Variants of a designed minibinder against a YkgJ family cysteine cluster protein

The target is a YkgJ family cysteine cluster protein from Entomospira, possibly one domain of it, and the binder is a small helical protein.

Target sequence: MKKFYDQGLHFHCTQCSQCCRGDSGYVFLSKEDIDRITAHLQMSQEDFLTQHARTVAHGNALRISLLEVAESDGQMRCEFWKDGCSIYSARPSQCRTYPFWSSILASQANWNLEAEHCPGINLTDAKLYHKDEIENLLANHPEERLIQIKP

Starting binder sequence: QPTEAELDREEFLRLFRRLREFAREQERSRGRRGRYSRAEKPVFLRVTKLYFKLQEEEEEEEQQ

Here is the predicted structure of the unmutated complex.
Amino acid sequence: MKKFYDQGLHFHCTQCSQCCRGDSGYVFLSKEDIDRITAHLQMSQEDFLTQHARTVAHGNALRISLLEVAESDGQMRCEFWKDGCSIYSARPSQCRTYPFWSSILASQANWNLEAEHCPGINLTDAKLYHKDEIENLLANHPEERLIQIKP
Amino acid sequence: QPTEAELDREEFLRLFRRLREFAREQERSRGRRGRYSRAEKPVFLRVTKLYFKLQEEEEEEEQQ
Repeated sequence: MKKFYDQGLHFHCTQCSQCCRGDSGYVFLSKEDIDRITAHLQMSQEDFLTQHARTVAHGNALRISLLEVAESDGQMRCEFWKDGCSIYSARPSQCRTYPFWSSILASQANWNLEAEHCPGINLTDAKLYHKDEIENLLANHPEERLIQIKP
Repeated sequence: QPTEAELDREEFLRLFRRLREFAREQERSRGRRGRYSRAEKPVFLRVTKLYFKLQEEEEEEEQQ
């Protein structure tokens, strides 16, 4: 099946922080994400979960998300954003694979809408991600790798 | 006599139900910023420990 990205897509993270701030949202975690973050922060998994995570009901399961902080203007920010992402090198897979998510890549229209919010999408002189790279990134952010605590 | 795994699964299911109710109550209170309350935190930690323990045991059984 032909995809709108058959010729590739340009992207470069400008670290503008727009994905870390604004409307309330979730950053869902895999076990691998927790391992990476805790190694970076040099803390135990128990301490990390206590201080930096919460459960979120999602369908018949519970997911684990990072925390967010309300700013005085009503905007929300990721707890780890303090004039930039303080854990950038250890970012969760959700953040590391952005914008190459199935929802964003579902159509040219979805990609164009995302470009209105991220200055790195379609940026002139940015790296061209070829179709095979894009599809590899899609495979590295599957919902089944997220922690989904079920009965 | 029940096995350790059967007891862990029973405890997991009991605490999972409590944790899901906490999560739904948090959503109803309009707060997504929620830090765990004193009542929620120990349940969250125990549920995650049991979840990972039970998952690890299932993986070991599949390799045998």

The structures and the outcomes below are all computed by a structure prediction model, and none of them has been measured in an assay.

1. The first variant carries p.Thr48Val, in the binder's second helix. What this mutation does to binding, the model predicts, is strengthen it by a large margin. In the starting design, the binder's Thr48 sits near the target's Leu49, Ile64 and Ile149 but makes only marginal contact with them. Val48 packs against Leu49. The likely reason is polarity: valine is about the size of threonine but has no hydroxyl group to place beside nonpolar neighbors. Elsewhere, the binder's Glu27 gains a salt bridge with the target's Arg54, which may contribute. p.Thr48Val is carried forward into the working design.

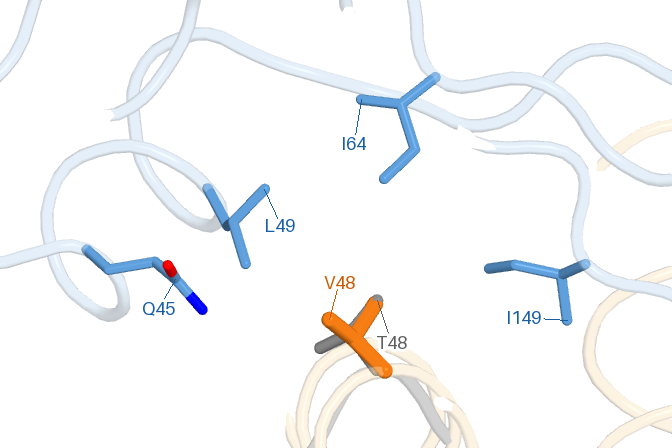
Close-up of p.Thr48Val, with the old side chain in gray, the new one in orange and the target's Gln45, Leu49, Ile64 and Ile149 in blue. Each close-up shows one of several predicted models, with close polar atoms joined by dashes; the text goes by what most predictions agree on, which may be fewer bonds.

2. The next variant combines p.Arg35Met, in the loop between the binder's helices, with p.Lys41Thr, in the second helix. For this pair, the model expects binding to hold at about the level of the working design. The binder's Arg35 had used its side chain to hydrogen-bond to the backbone of the target's Gln51 and to form a salt bridge with Glu79. Met35 gives up both and packs on the target's Leu67 instead. At position 41, lysine and threonine both pack on the target's Thr50. A plausible reading is that new nonpolar contact offsets the lost polar ones, but with two mutations together the balance cannot be assigned to either. The working design is unchanged.

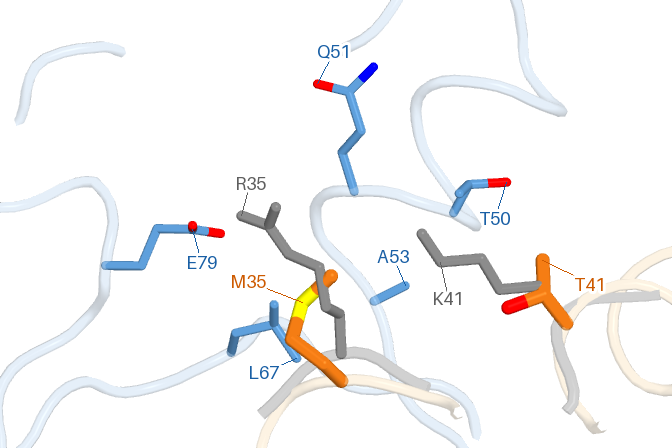
Close-up of p.Arg35Met and p.Lys41Thr, with the target's Thr50, Gln51, Ala53, Leu67 and Glu79.

3. This variant carries p.Tyr51Phe, in the second helix. Computed for p.Tyr51Phe: weaker binding to the target, by a plain margin. The binder's Tyr51 packs on the target's Gln148 and Ile149, and its side chain also hydrogen-bonds to the backbone of Gln148. Phe51 keeps the packing but loses the hydrogen bond, since it has no hydroxyl group. That probably accounts for part of the drop. The binder's Glu27 also loses its hydrogen bond to the target's Tyr26 and its salt bridge with Arg54, so the effect is not confined to position 51. The mutation is not kept.

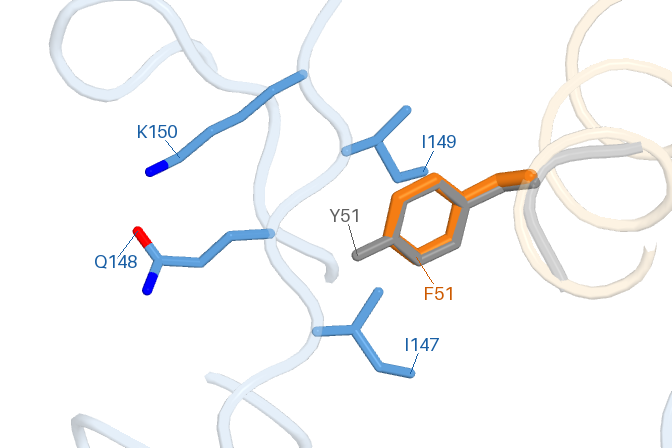
Close-up of p.Tyr51Phe, with the target's Ile147, Gln148, Ile149 and Lys150.

4. Here p.Lys41Met changes the second helix at a position already seen as threonine. On this binder, p.Lys41Met is predicted to bind the target more tightly, a plain improvement. The listed contacts do not explain it: lysine and methionine both pack on the target's Thr50, and the binder's Leu45 even loses its own contact with that residue. One possible inference is that an uncharged side chain is more at ease here, because the lysine had no acidic partner on the target. p.Lys41Met joins p.Thr48Val in the working design.

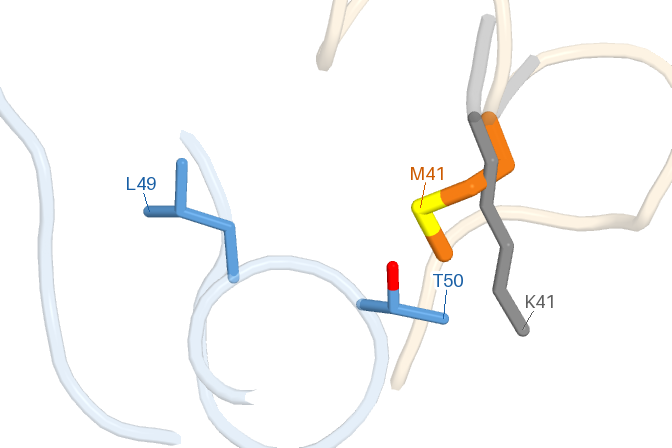
Close-up of p.Lys41Met, with the target's Leu49 and Thr50.

5. This variant carries p.Phe16Met, in the binder's first helix. What it does to binding, by the model's estimate, is weaken it plainly. The binder's Phe16 packs on the target's Leu62 and on Ile149, Lys150 and Pro151 near the target's C-terminal end. Met16 still reaches Leu62 and Ile149 but loses Lys150 and Pro151. The binder's Phe12 also loses Pro151, while Leu19 loses Thr55 and Arg20 loses Leu62. New contacts appear too, including a hydrogen bond from the Arg20 side chain to the backbone of Asn60, but they do not seem to compensate. The reduced packing on the target's tail is the likeliest reason. The working design stays as it was.

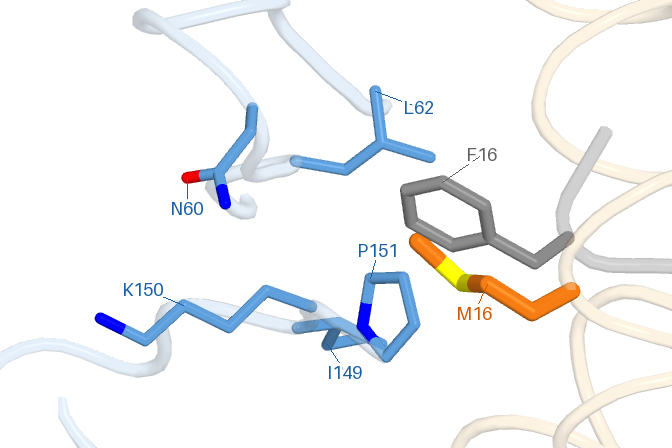
Close-up of p.Phe16Met, with the target's Asn60, Leu62, Ile149, Lys150 and Pro151.

6. The same first-helix position is changed again, this time by p.Phe16Val. For p.Phe16Val, the model expects binding to fall, again plainly. Of the four target residues that Phe16 touches, Val16 keeps only Ile149. The binder's Phe12 also loses its packing on Lys150 and Pro151, and Leu19 loses Thr55. Small gains by the binder's Arg33, Phe44 and Tyr51 do not make up the difference. Size is the simple inference: valine is much smaller than phenylalanine and covers less of the target. The mutation is set aside.

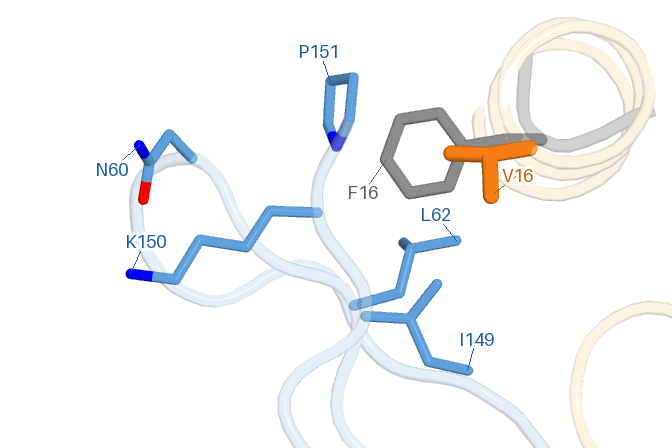
Close-up of p.Phe16Val, with the target's Asn60, Leu62, Ile149, Lys150 and Pro151.

7. Two first-helix mutations come together in this variant, p.Ala23Trp and p.Arg30Tyr. Computed for the pair: much weaker binding to the target. The binder's Ala23 lies close to the target's Thr55, Val56, Ala57 and Leu62 with only slight contact, and Trp23 packs on Ala57. Around it, the binder's Leu19 loses Thr55, Gln26 loses its hydrogen bond to Arg54, and Glu27 loses its hydrogen bond to Tyr26. Position 30 has no steady contact with the target before or after. The bulk of tryptophan may be displacing its neighbors, though this variant alone cannot separate the two mutations. Neither is kept.

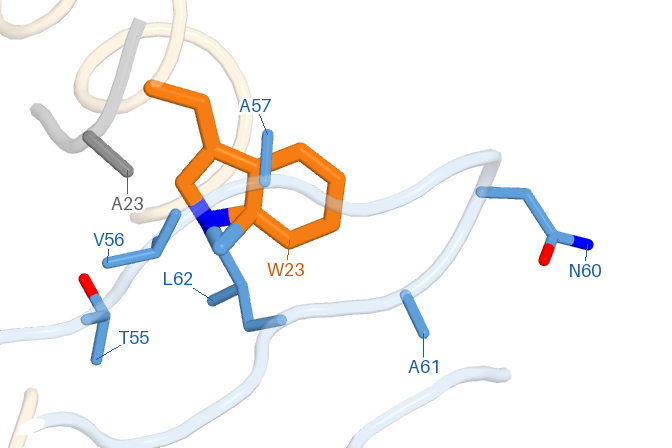
Close-up of p.Ala23Trp, with the target's Thr55, Val56, Ala57, Asn60, Ala61 and Leu62.

8. This variant carries p.Tyr36Lys, in the loop before the second helix. With p.Tyr36Lys, the binder is predicted to hold the target far more loosely than the working design does. The side chain of the binder's Tyr36 hydrogen-bonds to the target's Thr55, at both its backbone and its side chain. Lys36 gives that up and turns to the backbone of Leu49, Thr50 and Ala53, while packing on Thr50 and Arg54. The number of polar contacts is therefore not the problem. A likelier one is charge, since lysine brings a positive group up against the target's Arg54. The binder's Arg35 also loses its packing on Gln51 and Leu67. Tyr36 stays.

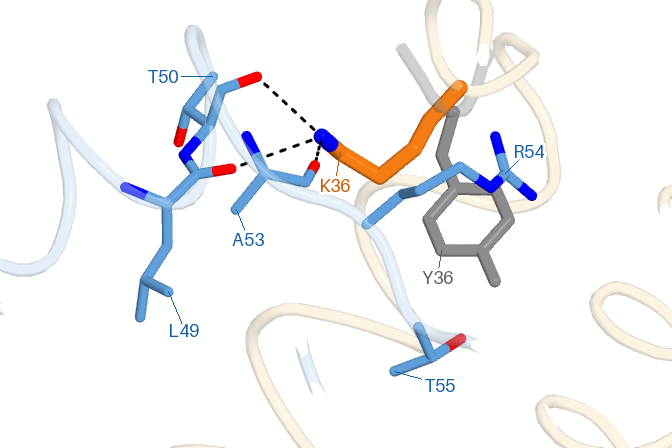
Close-up of p.Tyr36Lys, with the target's Leu49, Thr50, Ala53, Arg54 and Thr55.

9. Position 23 in the first helix changes again, alone this time, through p.Ala23Leu. What p.Ala23Leu does to binding, according to the model, is weaken it by a large margin. Yet Leu23 packs on the target's Thr55 and Leu62, where Ala23 made only slight contact. The backbone of the binder's Gly34 also gains a hydrogen bond to Arg54, and Val48 gains packing on Ile64. The one listed favorable contact to go is the hydrogen bond from the binder's Glu27 to Tyr26. The contacts do not explain so large a loss. At most, one can infer that this spot has little room for a larger side chain. Ala23 is retained.

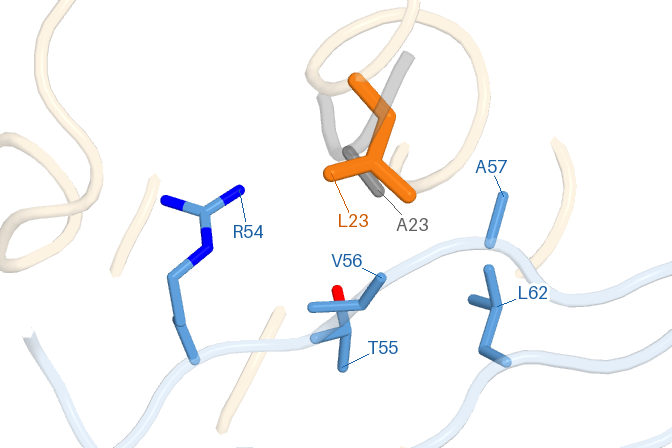
Close-up of p.Ala23Leu, with the target's Arg54, Thr55, Val56, Ala57 and Leu62.

10. The next variant pairs p.Leu19Tyr with p.Glu27Lys, both in the first helix. For this pair, the model expects binding to fall sharply. The binder's Leu19 had packed on the target's Thr55 and Leu62, while Glu27 had hydrogen-bonded to Tyr26 and formed a salt bridge with Arg54. After the change, the model cannot place either new side chain reliably against the target, so there are no new contacts to interpret. Reversing the charge at position 27 would set lysine against Arg54, a plausible source of repulsion, but the share due to p.Leu19Tyr is unknown. The working design is unchanged.

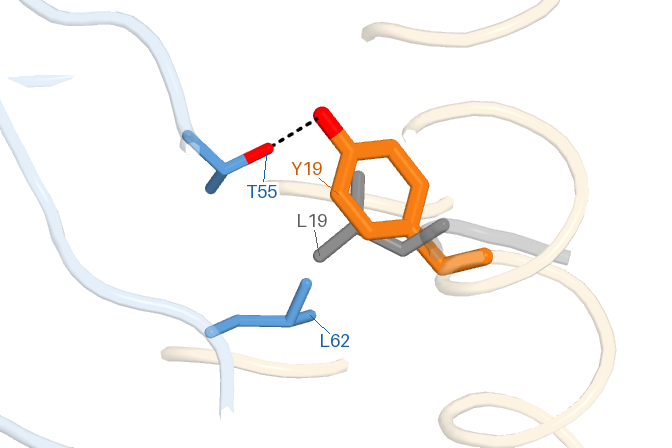
Close-up of p.Leu19Tyr, with the target's Thr55 and Leu62.

11. This variant joins p.Gln26Leu, in the first helix, to p.Tyr51Phe, the second-helix mutation already seen alone. Computed for the two together: tighter binding to the target, by a plain margin. The binder's Gln26 had hydrogen-bonded to the target's Arg54, and Leu26 packs on that residue instead. In the current working design, Tyr51 has no listed hydrogen bond, and Phe51 keeps the same packing on Gln148 and Ile149. That may be why the swap costs less here. The binder's Arg32 gains a salt bridge with Glu68, and the Gly31 backbone gains a hydrogen bond to Arg54, although a few contacts are lost elsewhere. The credit cannot be divided between the mutations. Both are carried forward.

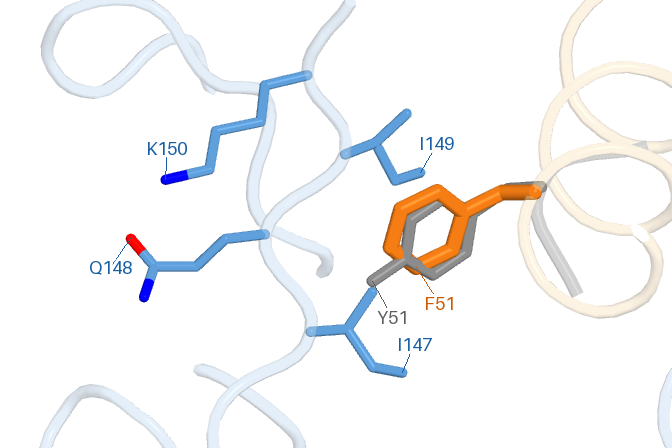
Close-up of p.Tyr51Phe, with the target's Ile147, Gln148, Ile149 and Lys150.

12. Here p.Phe44Leu alters the second helix. With p.Phe44Leu in place, the binder is predicted to grip the target far more loosely. The binder's Phe44 packs on the target's Leu49, Ala53, Arg54 and Thr55, whereas Leu44 makes only slight contact with Thr55. Leucine is smaller and has no aromatic ring, so the simplest inference is that it cannot cover the same surface. The loss spreads to the loop, where the binder's Arg32 gives up its salt bridge with Glu68 and the Gly31 backbone its hydrogen bond to Arg54. Phe44 stays.

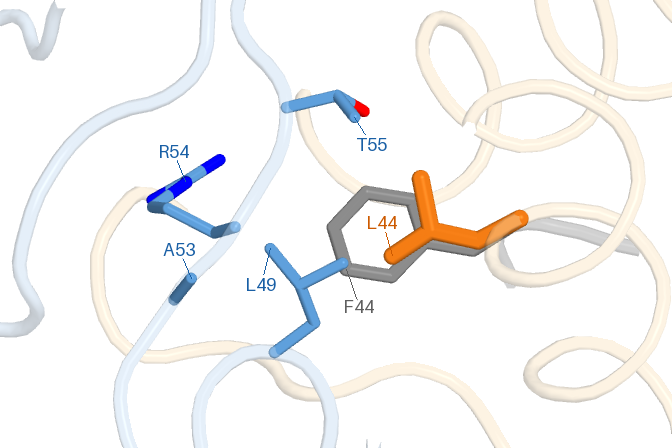
Close-up of p.Phe44Leu, with the target's Leu49, Ala53, Arg54 and Thr55.

13. This variant carries p.Glu27Pro, in the first helix. What p.Glu27Pro does to binding, the model predicts, is weaken it greatly. The binder's Glu27 hydrogen-bonds to the target's Tyr26 and forms a salt bridge with Arg54, and Pro27 has no steady contact with the target at all. The binder's Leu26 also stops packing on Arg54, and the Gly31 backbone loses its hydrogen bond to the same residue. Losing the negative charge opposite Arg54 is a reasonable explanation, though proline also tends to disrupt helices, and the two effects cannot be told apart here. Glu27 is kept.

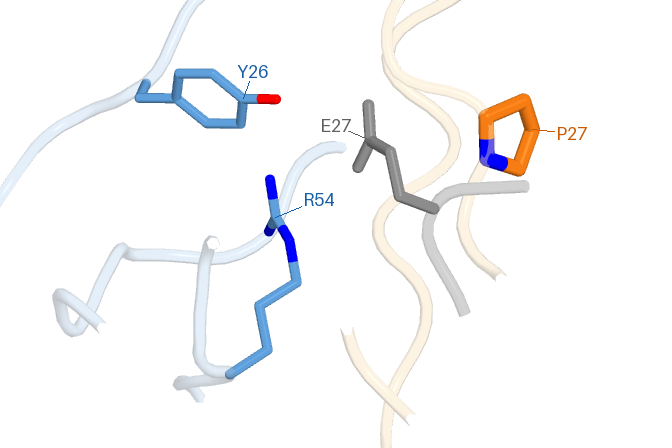
Close-up of p.Glu27Pro, with the target's Tyr26 and Arg54.

14. Two arginines are replaced together by p.Arg20Met, in the first helix, and p.Arg33Leu, in the loop. For this pair, the model expects binding to hold roughly steady. The contacts themselves increase. The binder's Arg20 packed only on the target's Leu62, and Met20 adds Asn60 and Ala61. Arg33 packed on Met76, and Leu33 adds Glu68, Val69 and Ala70. Why this extra nonpolar packing brings no predicted gain is not clear from the contacts. The working design remains as it was.

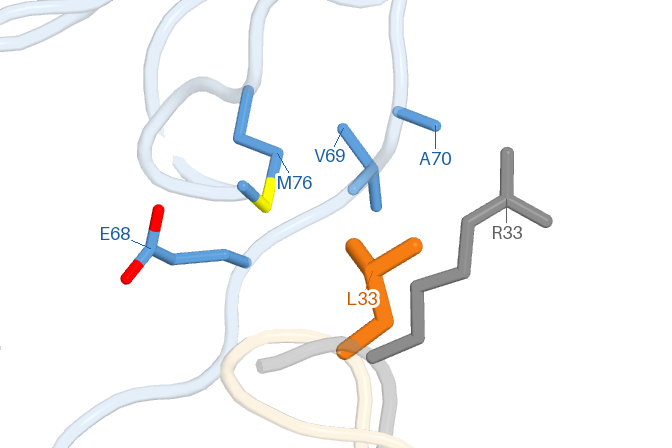
Close-up of p.Arg33Leu, with the target's Glu68, Val69, Ala70 and Met76.

15. This variant combines p.Arg33Ala, in the loop, with p.Phe51Arg, in the second helix. Computed for the pair: binding to the target about the same as before. Ala33 keeps only slight contact where the binder's Arg33 had packed on the target's Met76. Arg51 loses the packing of Phe51 on Gln148 and Ile149, but its side chain hydrogen-bonds to the backbone of Gln148. A polar contact may be standing in for a nonpolar one at position 51, although small shifts elsewhere, both gains and losses, blur the picture. Neither mutation is carried forward.

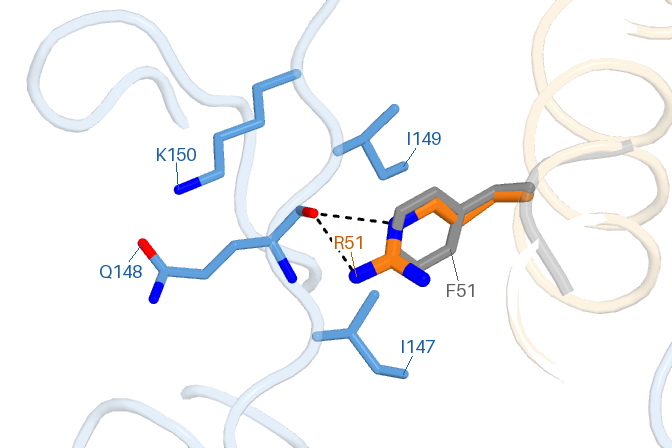
Close-up of p.Phe51Arg, with the target's Ile147, Gln148, Ile149 and Lys150.

16. Position 16 in the first helix is changed once more, by p.Phe16Leu. With p.Phe16Leu, the binder is predicted to bind the target much as the working design does. Leu16 loses the target's Leu62 but still packs on Ile149, Lys150 and Pro151. Methionine and valine at this position both lost Lys150 and Pro151, so holding on to those two residues may be what matters. The side chain of the binder's Arg20 also gains a hydrogen bond to the backbone of Asn60, while Tyr36 loses its packing on Arg54. With no clear advantage, Phe16 stays.

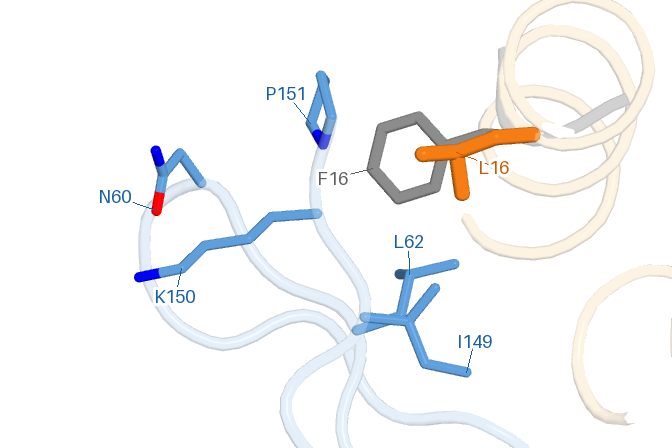
Close-up of p.Phe16Leu, with the target's Asn60, Leu62, Ile149, Lys150 and Pro151.

The best design overall is therefore the one that carries p.Thr48Val, p.Lys41Met, p.Gln26Leu and p.Tyr51Phe. It is predicted to bind far better than the starting design, and the model places its interface with confidence.

Final binder sequence: QPTEAELDREEFLRLFRRLREFARELERSRGRRGRYSRAEMPVFLRVVKLFFKLQEEEEEEEQQ

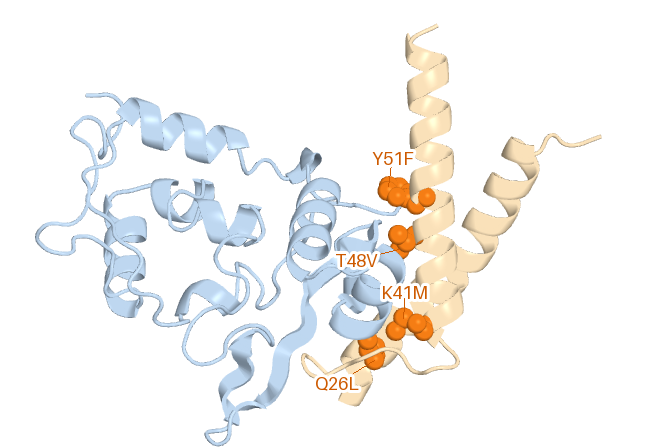
The whole final complex, with the target in pale blue, the binder in pale orange and the side chains that differ from the start shown as orange spheres.

What this target wants from a binder, as far as these predictions go, is a nonpolar surface framed by a few well-placed polar contacts. At the center, position 44 favors phenylalanine against the target's Leu49, Ala53, Arg54 and Thr55, and leucine is a poor substitute. Position 48 favors valine over threonine beside Leu49. Position 16 needs a side chain that stays packed on Lys150 and Pro151: phenylalanine and leucine do, while methionine and valine do not and are predicted to be weaker.

The target's Arg54 calls for care with charge. The predictions favor glutamate at position 27, where proline alone and lysine alongside another mutation both fare far worse. They favor tyrosine over lysine at position 36, where it hydrogen-bonds to Thr55. Leucine at position 26 also seems to suit Arg54, but it was tried only together with p.Tyr51Phe.

Position 23 is best left as alanine, since leucine alone is much worse and tryptophan, in a pair, is no better. Position 41 accepts methionine gladly, for reasons the contacts leave open. Position 51 depends on its surroundings: phenylalanine is unfavorable alone in an earlier design, acceptable with p.Gln26Leu in a later one, and arginine paired with p.Arg33Ala changes little. Positions 20, 33 and 35 look tolerant, though each was changed only in company, so that reading is tentative.

The broader lesson is that adding contacts is not enough. Several variants gain contacts and are still predicted to bind no better, or much worse. The predictions favor filling the nonpolar patches with side chains of the right size, keeping a negative charge opposite Arg54, and avoiding both added bulk at position 23 and added positive charge near Arg54.